Editing a minibinder against a bacterial ribonuclease HI

The target is a bacterial protein of the ribonuclease HI family, whose members typically cleave the RNA strand of RNA–DNA hybrids.

Target sequence: MSKTPKILIYTDGGSRGNPGPAACAAVVQSADDNQTLIEEGKFLGRATNNVAEYEGVLLGMDLARRLGVRQIEIRSDSELLVRQLMGQYRVKNPGLKPLYDRVREGLGDFDAVEVCHVRREQNVEADRLVNETLDAQRKGGSAPPSGRRTPDSGRGGPFRLK

The binder is a helical minibinder of 78 residues.

Starting sequence: QTREEFEREELIKNLQDVVEALTGLAESPFDEEDLEALESFGQGYVDRLRARFPDDPEVRRVIREFEAIARRLRALLQ

Predicted structure:
């Protein structure tokens, strides 16, 4: 009955246009051996880059809850996001403040939390999931997407358990 | 996929994030401290982009966007 005592959560988000079609992603790895435990991409509709990046953090925290892990390290290549979460910049934007608040509140679900800035080349798997999610939405479904989708949304492609 | 391409994309993305933050700042009450913090942070990316990619059209465009929004917000404080 071994627990994963700490996980690494690589998060990313992006839009095509700002605002524009947007997606976020999270790749959760065991800190012990860097094995990917779960990863997921999520289409957001239209959003800004910063909104998408915060949604990636929220998604990663949700994945951590599903794994039952209480020690997390959030990794993002958005230096602005990291500094905002560390309290170095005030978040006043009304489109972003609710997401910031949800992240801050959700950190209380964990016993230990770190937030770290990483270089873009250290975040390539999360970036790949964002792009795959956006590409799948552009190509996915019939030429006009049906307004009524069956429960296969969010089940495609980027969601994996390892 | 080169190291230089990663660096260029990273610097552009981070400056674009600041442009977005500045744009959103205008949608709520803000003060000199709010503006100065984001301006100073964004200027660091501008300086690095100018030093490394001075002739890149996308770099010049994003720098122009940053400088324009920062100038507009500063005028609103005065």
């Amino acid at each position: 009955m071994s627990k994963t005592p700490k996980i690494l959560i690589y998060t990313d988000g992006g839009s095509r246009g700002n605002p524009g079609p947007a997606a976020c992603a999270a790749v959760v790895q065991s800190a012990d051996d860097n094995q990917t435990l779960i990863e997921e991409g999520k289409f957001l509709g239209r959003a800004t880059n910063n909104v998408a990046e915060y949604e990636g953090v929220l998604l990663g925290m949700d994945l951590a809850r599903r794994l039952g892990v209480r020690q997390i390290e959030i990794r993002s290549d958005s230096e602005l996001l990291v500094r905002q979460l560390m309290g170095q910049y005030r978040v006043k934007n009304p489109g972003l403040k609710p997401l910031y608040d949800r992240v801050r509140e959700g950190l209380g679900d964990f016993d230990a939390v770190e937030v770290c800035h990483v270089r873009r080349e250290q975040n390539v798997e999360a970036d790949r999931l964002v792009n795959e999610t956006l590409d799948a939405q552009r190509k996915g479904g019939s030429a006009p997407p049906s307004g009524r989708r069956t429960p296969d949304s969010g089940r495609g492609g980027p969601f994996r358990l390892k | 996929q080169t190291r230089e391409e990663f660096e260029r994309e990273e610097l552009i993305k981070n400056l674009q994030d600041v442009v977005e933050a500045l744009t959103g700042l205008a949608e709520s009450p803000f003060d000199e401290e709010d503006l100065e913090a984001l301006e100073s942070f964004g200027q660091g990316y501008v300086d690095r982009l100018r030093a490394r990619f001075p002739d890149d059209p996308e770099v010049r465009r994003v720098i122009r966007e940053f400088e324009a929004i920062a100038r507009r917000l500063r005028a609103l404080l005065q």

The site on the target includes an acidic cluster (Asp12, Glu53, Asp77, Glu79), a polar patch (Asn18, Thr48, Asn49, Asn50), a loop running through Tyr89, Arg90, Lys92 and Pro94, and a stretch around Arg120. The binder meets it with its first two helices and the loop between them. However plausible they look, all structures and binding effects here are predictions, not measurements.

Each mutant is built on and compared with the working design, the best so far. Edited residues always belong to the binder.

1. Problem: What does Lys13Trp/Glu27Asp, in the first helix, do to the starting design? Solution: Predicted affinity falls sharply. Lys13 forms salt bridges with the target's Asp12, Glu53 and Asp77, whereas tryptophan only rests against Glu53, Asp77 and Ser78. Residue 27 touches target Pro94 either way, and binder Glu10 loses its hydrogen bond to the backbone of target Arg120. Putting a bulky, neutral ring among carboxylates is the likelier cost, though the edits are not separated.

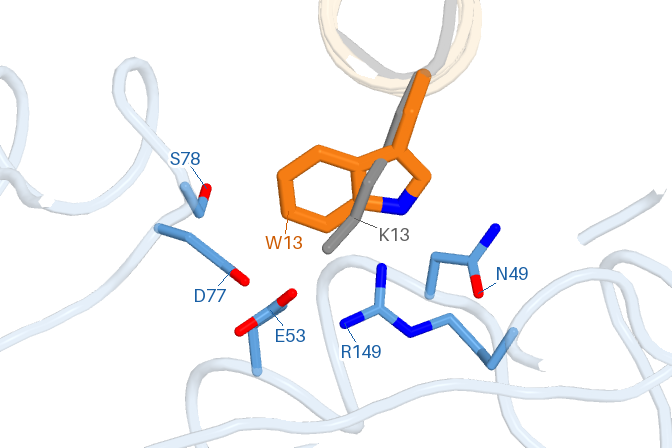
Lys13Trp near target Glu53, Asp77 and Ser78, with the old binder laid onto the new pose, the old side chain gray, the new one orange and target residues blue. Only one of the repeated predictions is pictured each time, with dashes for its possible hydrogen bonds; the text goes by what most predictions agree on, which may be fewer bonds.

2. Problem: How does Asp17Asn, in the middle of the first helix, fare? Solution: The mutant ranks higher and becomes the working design. Both residues lie against target Asn50 and hydrogen bond to it through their backbone, but aspartate also holds a negative charge near target Glu53. The similarly sized, neutral amide probably helps by removing that repulsion.

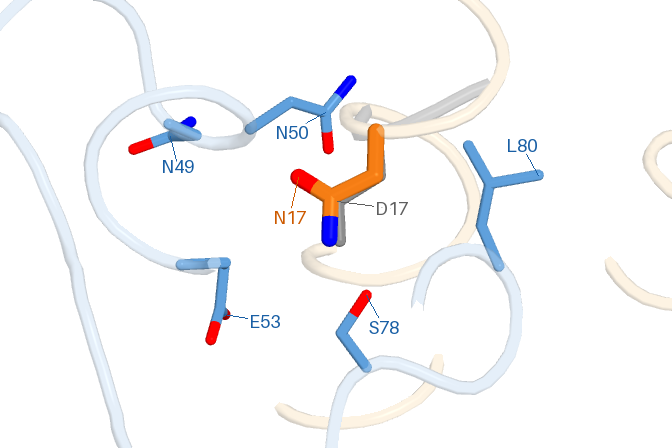
Asp17Asn beside target Asn50 and Glu53.

3. Problem: What follows from Glu9Met/Asp34Glu, one edit in each contacting helix? Solution: Predicted binding is much weaker. Methionine still leans on target Arg120 but cannot keep Glu9's salt bridge. Asp34 pairs with both Arg90 and Lys92 of the target, while the longer glutamate keeps only Lys92. Binder Glu20, Glu27 and Ser28 also lose contacts, so the damage is spread out and cannot be assigned to either edit.

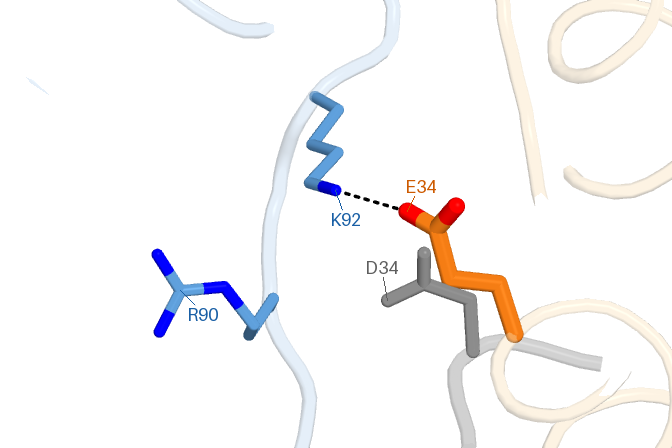
Asp34Glu with target Arg90 and Lys92.

4. Problem: Does Phe6Tyr, near the binder's amino terminus, matter? Solution: Predicted affinity is essentially unchanged, and the working design stays. Either ring sits against the target's Arg120, Glu121 and Val124. The added hydroxyl finds no new partner, which suggests that the ring supplies the useful contact.

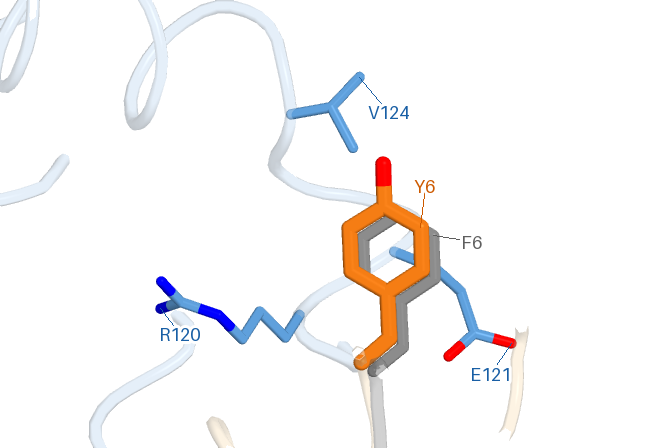
Phe6Tyr against target Arg120, Glu121 and Val124.

5. Problem: What is the effect of Ala37Asn in the second helix? Solution: The mutant ranks level with the working design and is not kept. Asparagine touches target Tyr89 as alanine does, so there seems to be room for a larger, polar side chain, with no evident reward.

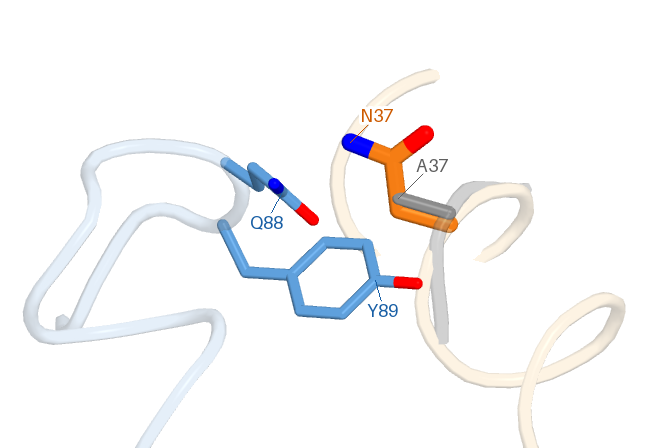
Ala37Asn beside target Gln88 and Tyr89.

6. Problem: Where does Glu9Asp/Tyr45Arg, with an edit in each contacting helix, rank? Solution: It ranks lower. The shorter Asp9 still touches target Arg120 but loses the salt bridge. In the second helix, Arg45 replaces tyrosine's hydrogen bond to target Glu79 with a salt bridge, and binder Glu10 gains a hydrogen bond to target His117. New polar contacts evidently do not guarantee a better mutant, and this pair alone cannot show which edit is responsible.

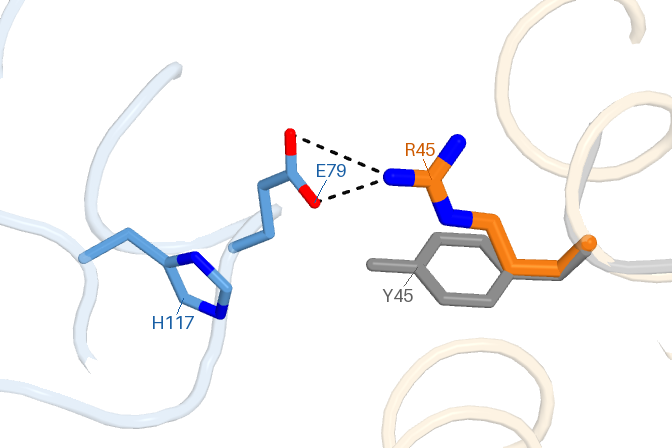
Tyr45Arg near target Glu79 and His117.

7. Problem: What happens with Glu20Tyr/Phe30Trp, in the first helix and the following loop? Solution: The pair is strongly disfavored by the calculation. Glu20 hydrogen bonds to the target's Asn18, Thr48 and Asn50, and to the backbone of Asn49 and Asn50. Tyrosine gives up this network for contact with target Thr48, Asn50, Val51, Asn93 and Leu96, plus a bond from its backbone to Asn93. Residue 30 only grazes target Lys92 in either form, so the lost network is the probable cause.

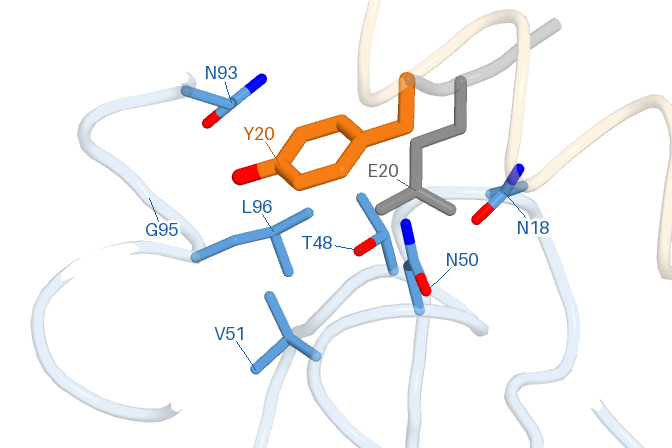
Glu20Tyr among target Asn18, Thr48, Asn50, Val51, Asn93 and Leu96.

8. Problem: How do the same positions respond to Glu20Asn/Phe30Asp? Solution: Predicted affinity decreases steeply. Asn20 keeps hydrogen bonds to target Asn18 and Asn50 but loses those to Thr48 and the backbone. Asp30 makes no lasting contact, and although binder Asp31 gains a salt bridge to target Lys92, Glu27 and Ser28 lose their holds on the target loop. Both mutants suggest that glutamate's reach and carboxylate suit this patch, though both also remove Phe30.

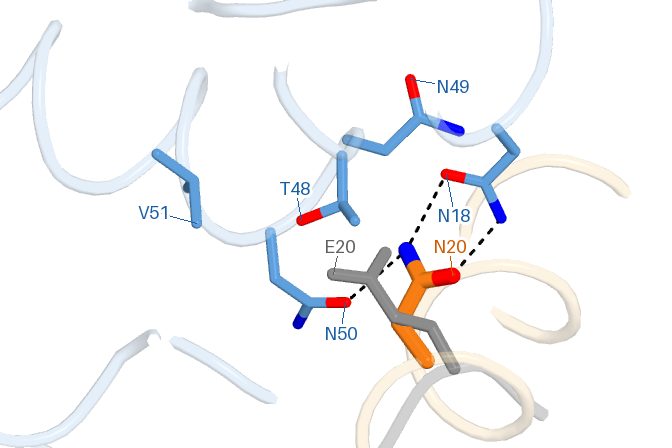
Glu20Asn with target Asn18, Thr48, Asn49 and Asn50.

9. Problem: What does the charge reversal Glu33Lys, in the second helix, do? Solution: Predicted binding holds steady, and the edit is not kept. Glu33's salt bridge to target Arg90 disappears, lysine finds no stable partner, and binder Asp34 sits less snugly against target Lys92. The bridge may be dispensable because binder Asp31 and Asp34 also pair with Arg90.

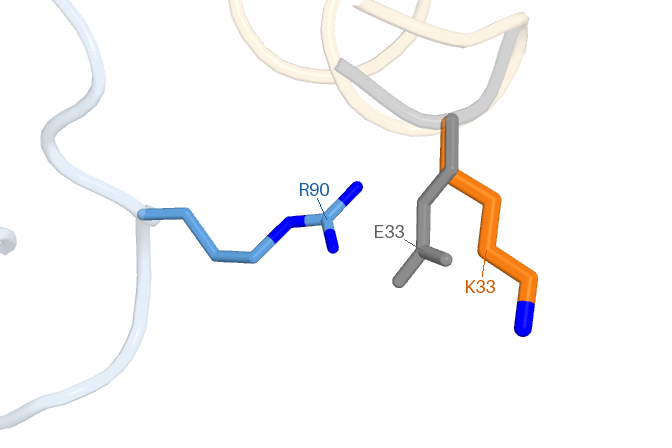
Glu33Lys near target Arg90.

10. Problem: What about the charge reversal Lys13Glu, in the first helix? Solution: Predicted binding is weaker. Glutamate gains a salt bridge with target Arg120, a like charge for the lysine, but forfeits the bridges to Asp12, Glu53 and Asp77 and brings negative charge close to Glu53. This isolated edit, consistent with the tryptophan mutant, suggests that matching the acidic cluster matters more than matching Arg120.

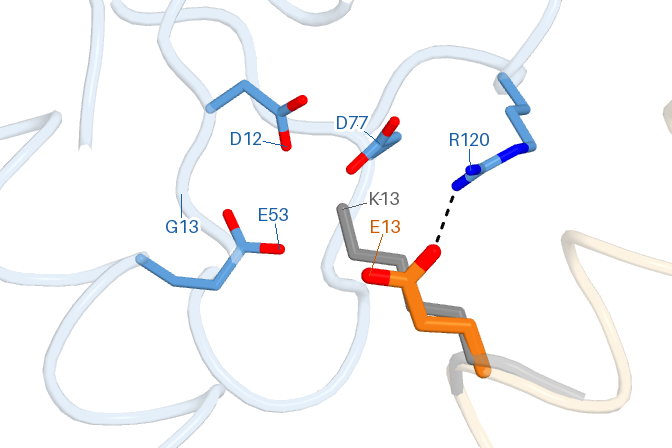
Lys13Glu among target Asp12, Glu53, Asp77 and Arg120.

11. Problem: How does Glu27Tyr/Ala37Gln, on either side of the binder's loop, compare? Solution: The ranking hardly moves, so the working design stays. Tyr27 only brushes target Pro94, which glutamate rests against, and Gln37 keeps alanine's contact with target Tyr89. Both positions appear tolerant of larger residues.

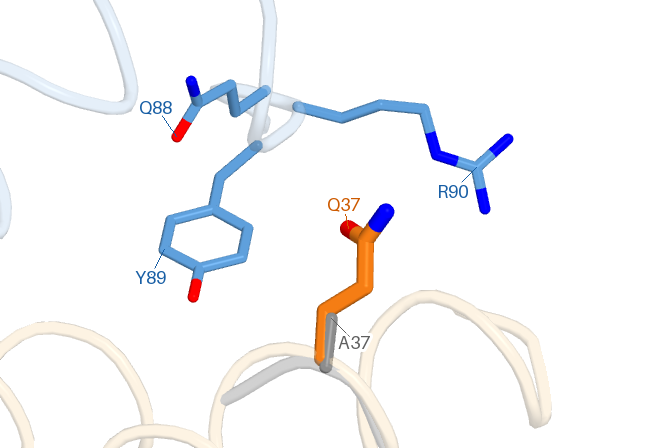
Ala37Gln beside target Gln88, Tyr89 and Arg90.

12. Problem: What comes of Glu10Asp/Ser28Val, in the first helix and the loop? Solution: Predicted affinity rises, and both edits enter the working design. Asp10 keeps the contact with target Arg120 and the hydrogen bond to its backbone, but no longer touches Arg119. Val28 trades serine's hydrogen bond to the backbone of target Lys92 for contact with Pro94, which binder Glu27 leaves. A nonpolar side chain against a proline ring is a plausible gain, but neither edit is tested alone.

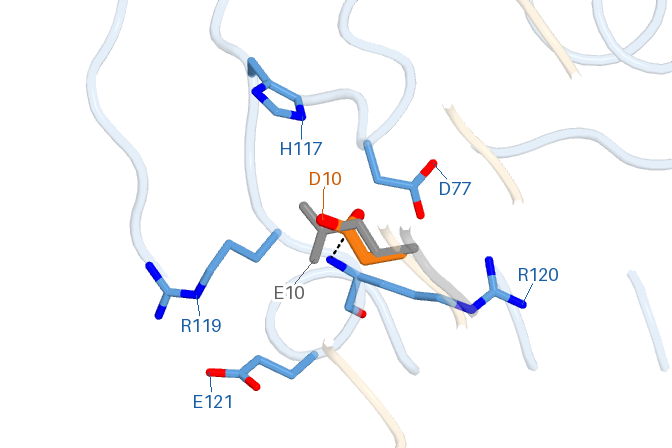
Glu10Asp near target Arg119 and Arg120.

13. Problem: What is the result of Asn14Ser/Tyr45Trp, one edit in each contacting helix? Solution: The mutant ranks far lower. Asn14 hydrogen bonds to the backbone of target Asp77 and Glu79, and the shorter serine makes no steady contact. Trp45 lies against Glu79 without tyrosine's hydrogen bond, and binder Glu20 loses its bond to target Asn18. Stripping these polar anchors probably explains the drop, with each edit's share unknown.

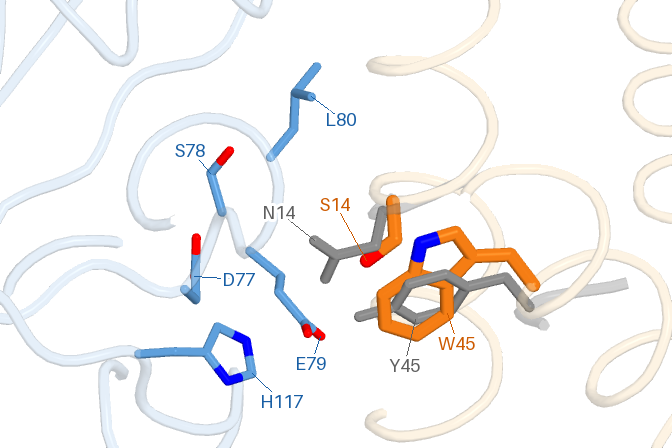
Asn14Ser/Tyr45Trp with target Asp77, Ser78 and Glu79.

14. Problem: What does Asn17Asp, restoring the starting residue, do in this background? Solution: Predicted affinity falls. Aspartate keeps the contacts with target Asn50 and adds a hydrogen bond to Ser78, while binder Arg3 gains a salt bridge to target Glu121. But the negative charge is back beside target Glu53, and that repulsion apparently outweighs the gains, in agreement with mutant 2.

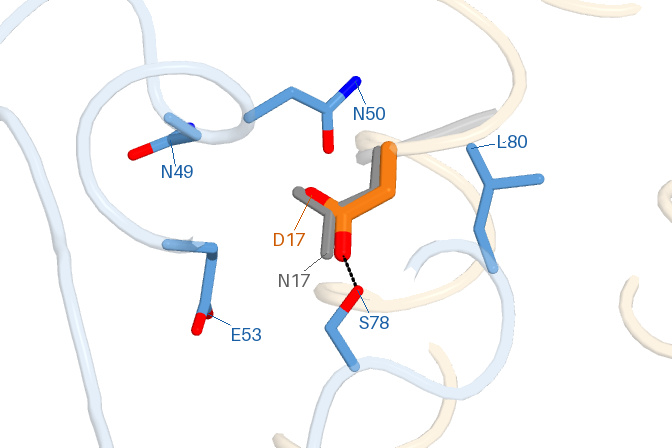
Asn17Asp near target Asn50, Glu53 and Ser78.

15. Problem: How does Leu25Lys/Leu38Gly, replacing a leucine in each contacting helix, fare? Solution: Predicted binding becomes far weaker. The leucines only skim the target, at Lys92 and Leu80 respectively. Lys25 now lies against target Tyr89, Gly38 scarcely reaches it, and binder Glu20 loses its bond to target Asn18. These changes hardly explain so large a drop. The leucines may support the binder's own fold, which a charged residue and a helix-weakening glycine could disturb.

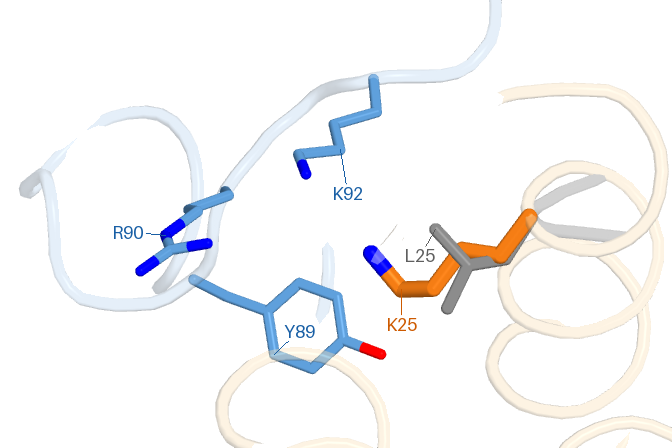
Leu25Lys near target Tyr89, Arg90 and Lys92.

16. Problem: What does Ala37Asn/Phe41Leu, a turn apart in the second helix, do? Solution: The pair is favored by the calculation and joins the working design. Asn37 keeps touching target Tyr89 and adds a hydrogen bond to it from the binder backbone. Leu41 retains phenylalanine's contacts with target Glu79, Leu80 and Tyr89 but leaves Arg83. Binder Lys13 gains a bond to the backbone of target Gly13 and loses its bridge to Asp77, while binder Asp10 loses its bond to the Arg120 backbone. Ala37Asn alone was neutral in an earlier background, so the smaller leucine, or the combination, may let the helix settle better.

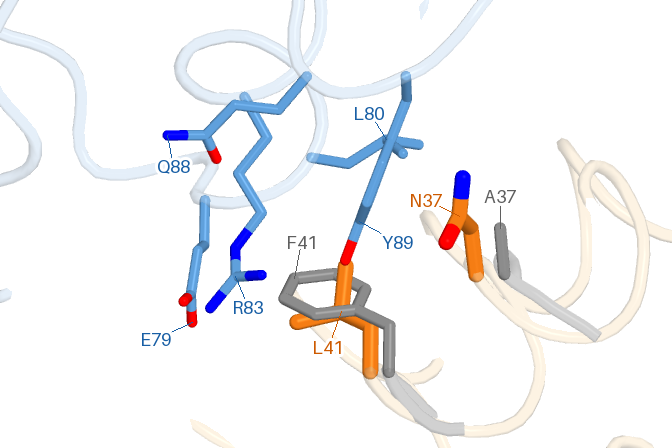
Ala37Asn/Phe41Leu with target Glu79, Leu80, Arg83 and Tyr89.

17. Problem: What follows from Glu9Asp/Val62Leu, in the first and third helices? Solution: Predicted affinity stays much as it is, and neither edit is kept. Asp9 again touches target Arg120 without the salt bridge, binder Lys13 regains its bridge to target Asp77, and residue 62 has no steady target contact in either form. Glu9's bridge thus seems dispensable here, which hints that Tyr45Arg was the cost in mutant 6.

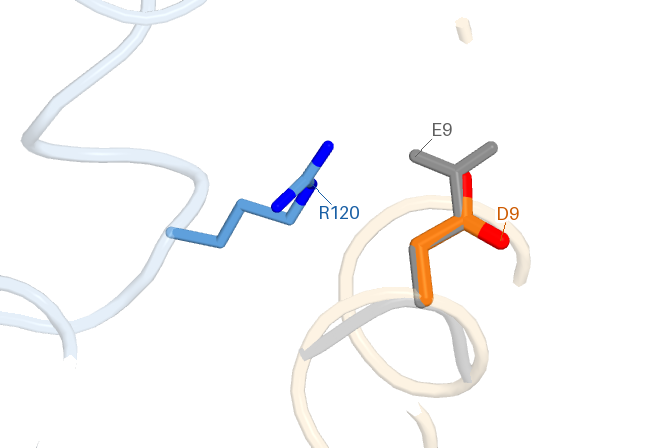
Glu9Asp beside target Arg120.

18. Problem: Where does Arg3Pro/Phe6Tyr, at the start of the first helix, rank? Solution: It is effectively tied with the working design, which stays. Proline gives up Arg3's salt bridge to target Glu121 and only grazes that residue, while Tyr6 keeps the ring's contacts with target Arg120, Glu121 and Val124. A bridge so near the chain's end probably contributes little.

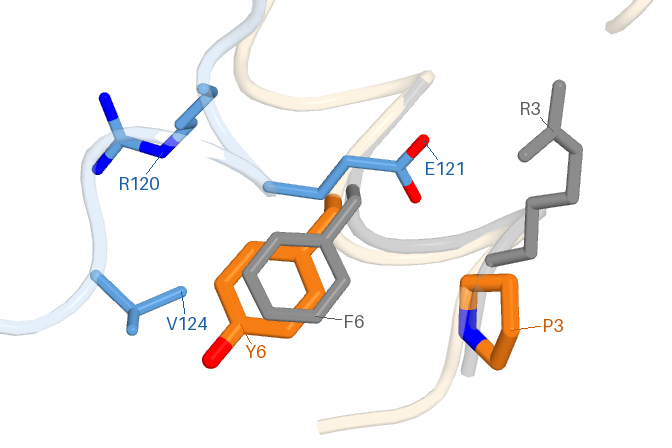
Arg3Pro/Phe6Tyr with target Arg120, Glu121 and Val124.

19. Problem: What is the effect of Gly24Val/Arg61Ala, in the first and third helices? Solution: The calculation shows no clear preference, and the edits are not carried forward. Val24 rests against target Asn93, which glycine scarcely reaches, and residue 61 has no lasting target contact either way. Nonpolar contact with this polar residue seems to add little.

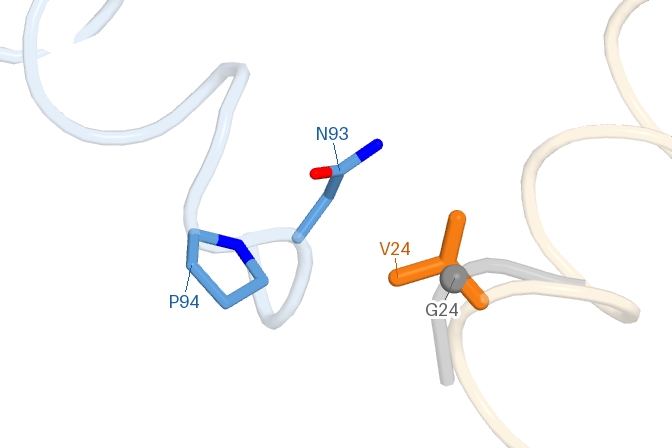
Gly24Val near target Asn93 and Pro94.

The best design overall is mutant 16, which carries Glu10Asp/Asp17Asn/Ser28Val/Ala37Asn/Phe41Leu. It ranks far higher than the starting design, and its interface is predicted with confidence.

Final sequence: QTREEFEREDLIKNLQNVVEALTGLAEVPFDEEDLENLESLGQGYVDRLRARFPDDPEVRRVIREFEAIARRLRALLQ

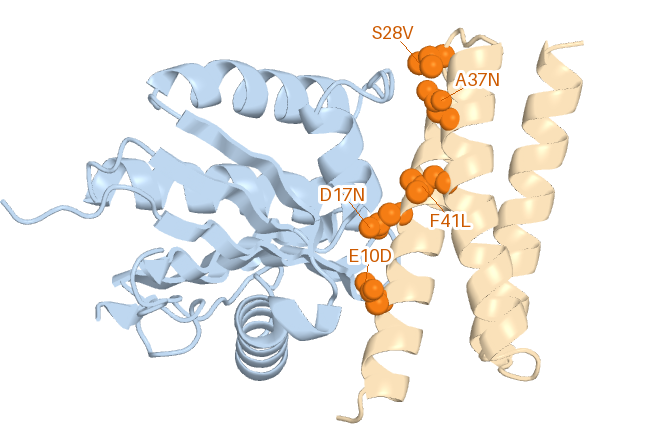
The whole final complex, with the target pale blue, the binder pale orange and the side chains that differ from the start as orange spheres.

What does this target want from a binder? At its acidic cluster, the predictions favor a positive lysine at binder position 13 and a neutral amide at 17, the preferences best supported by single edits. Paired edits support glutamate at 20 for the target's Asn18, Thr48, Asn49 and Asn50, and hydrogen bond donors, Asn14 and Tyr45, around target Asp77 and Glu79. Along the target loop, the favored design offers Asp34 to Arg90 and Lys92, Val28 to Pro94, and Asn37 and Leu41 to Tyr89. Near target Arg120 it carries Asp10, with either phenylalanine or tyrosine at 6.

The predictions argue against negative charge at binder positions 13 and 17 and, less directly, against bulky rings at 13 or 20, shorter side chains at 14 or 20, and replacing Leu25 and Leu38 with lysine and glycine. The salt bridges from binder positions 3, 9 and 33 appear negotiable, so the calculation favors matching the acidic cluster and preserving the central hydrogen bonds over collecting charge pairs at the edges.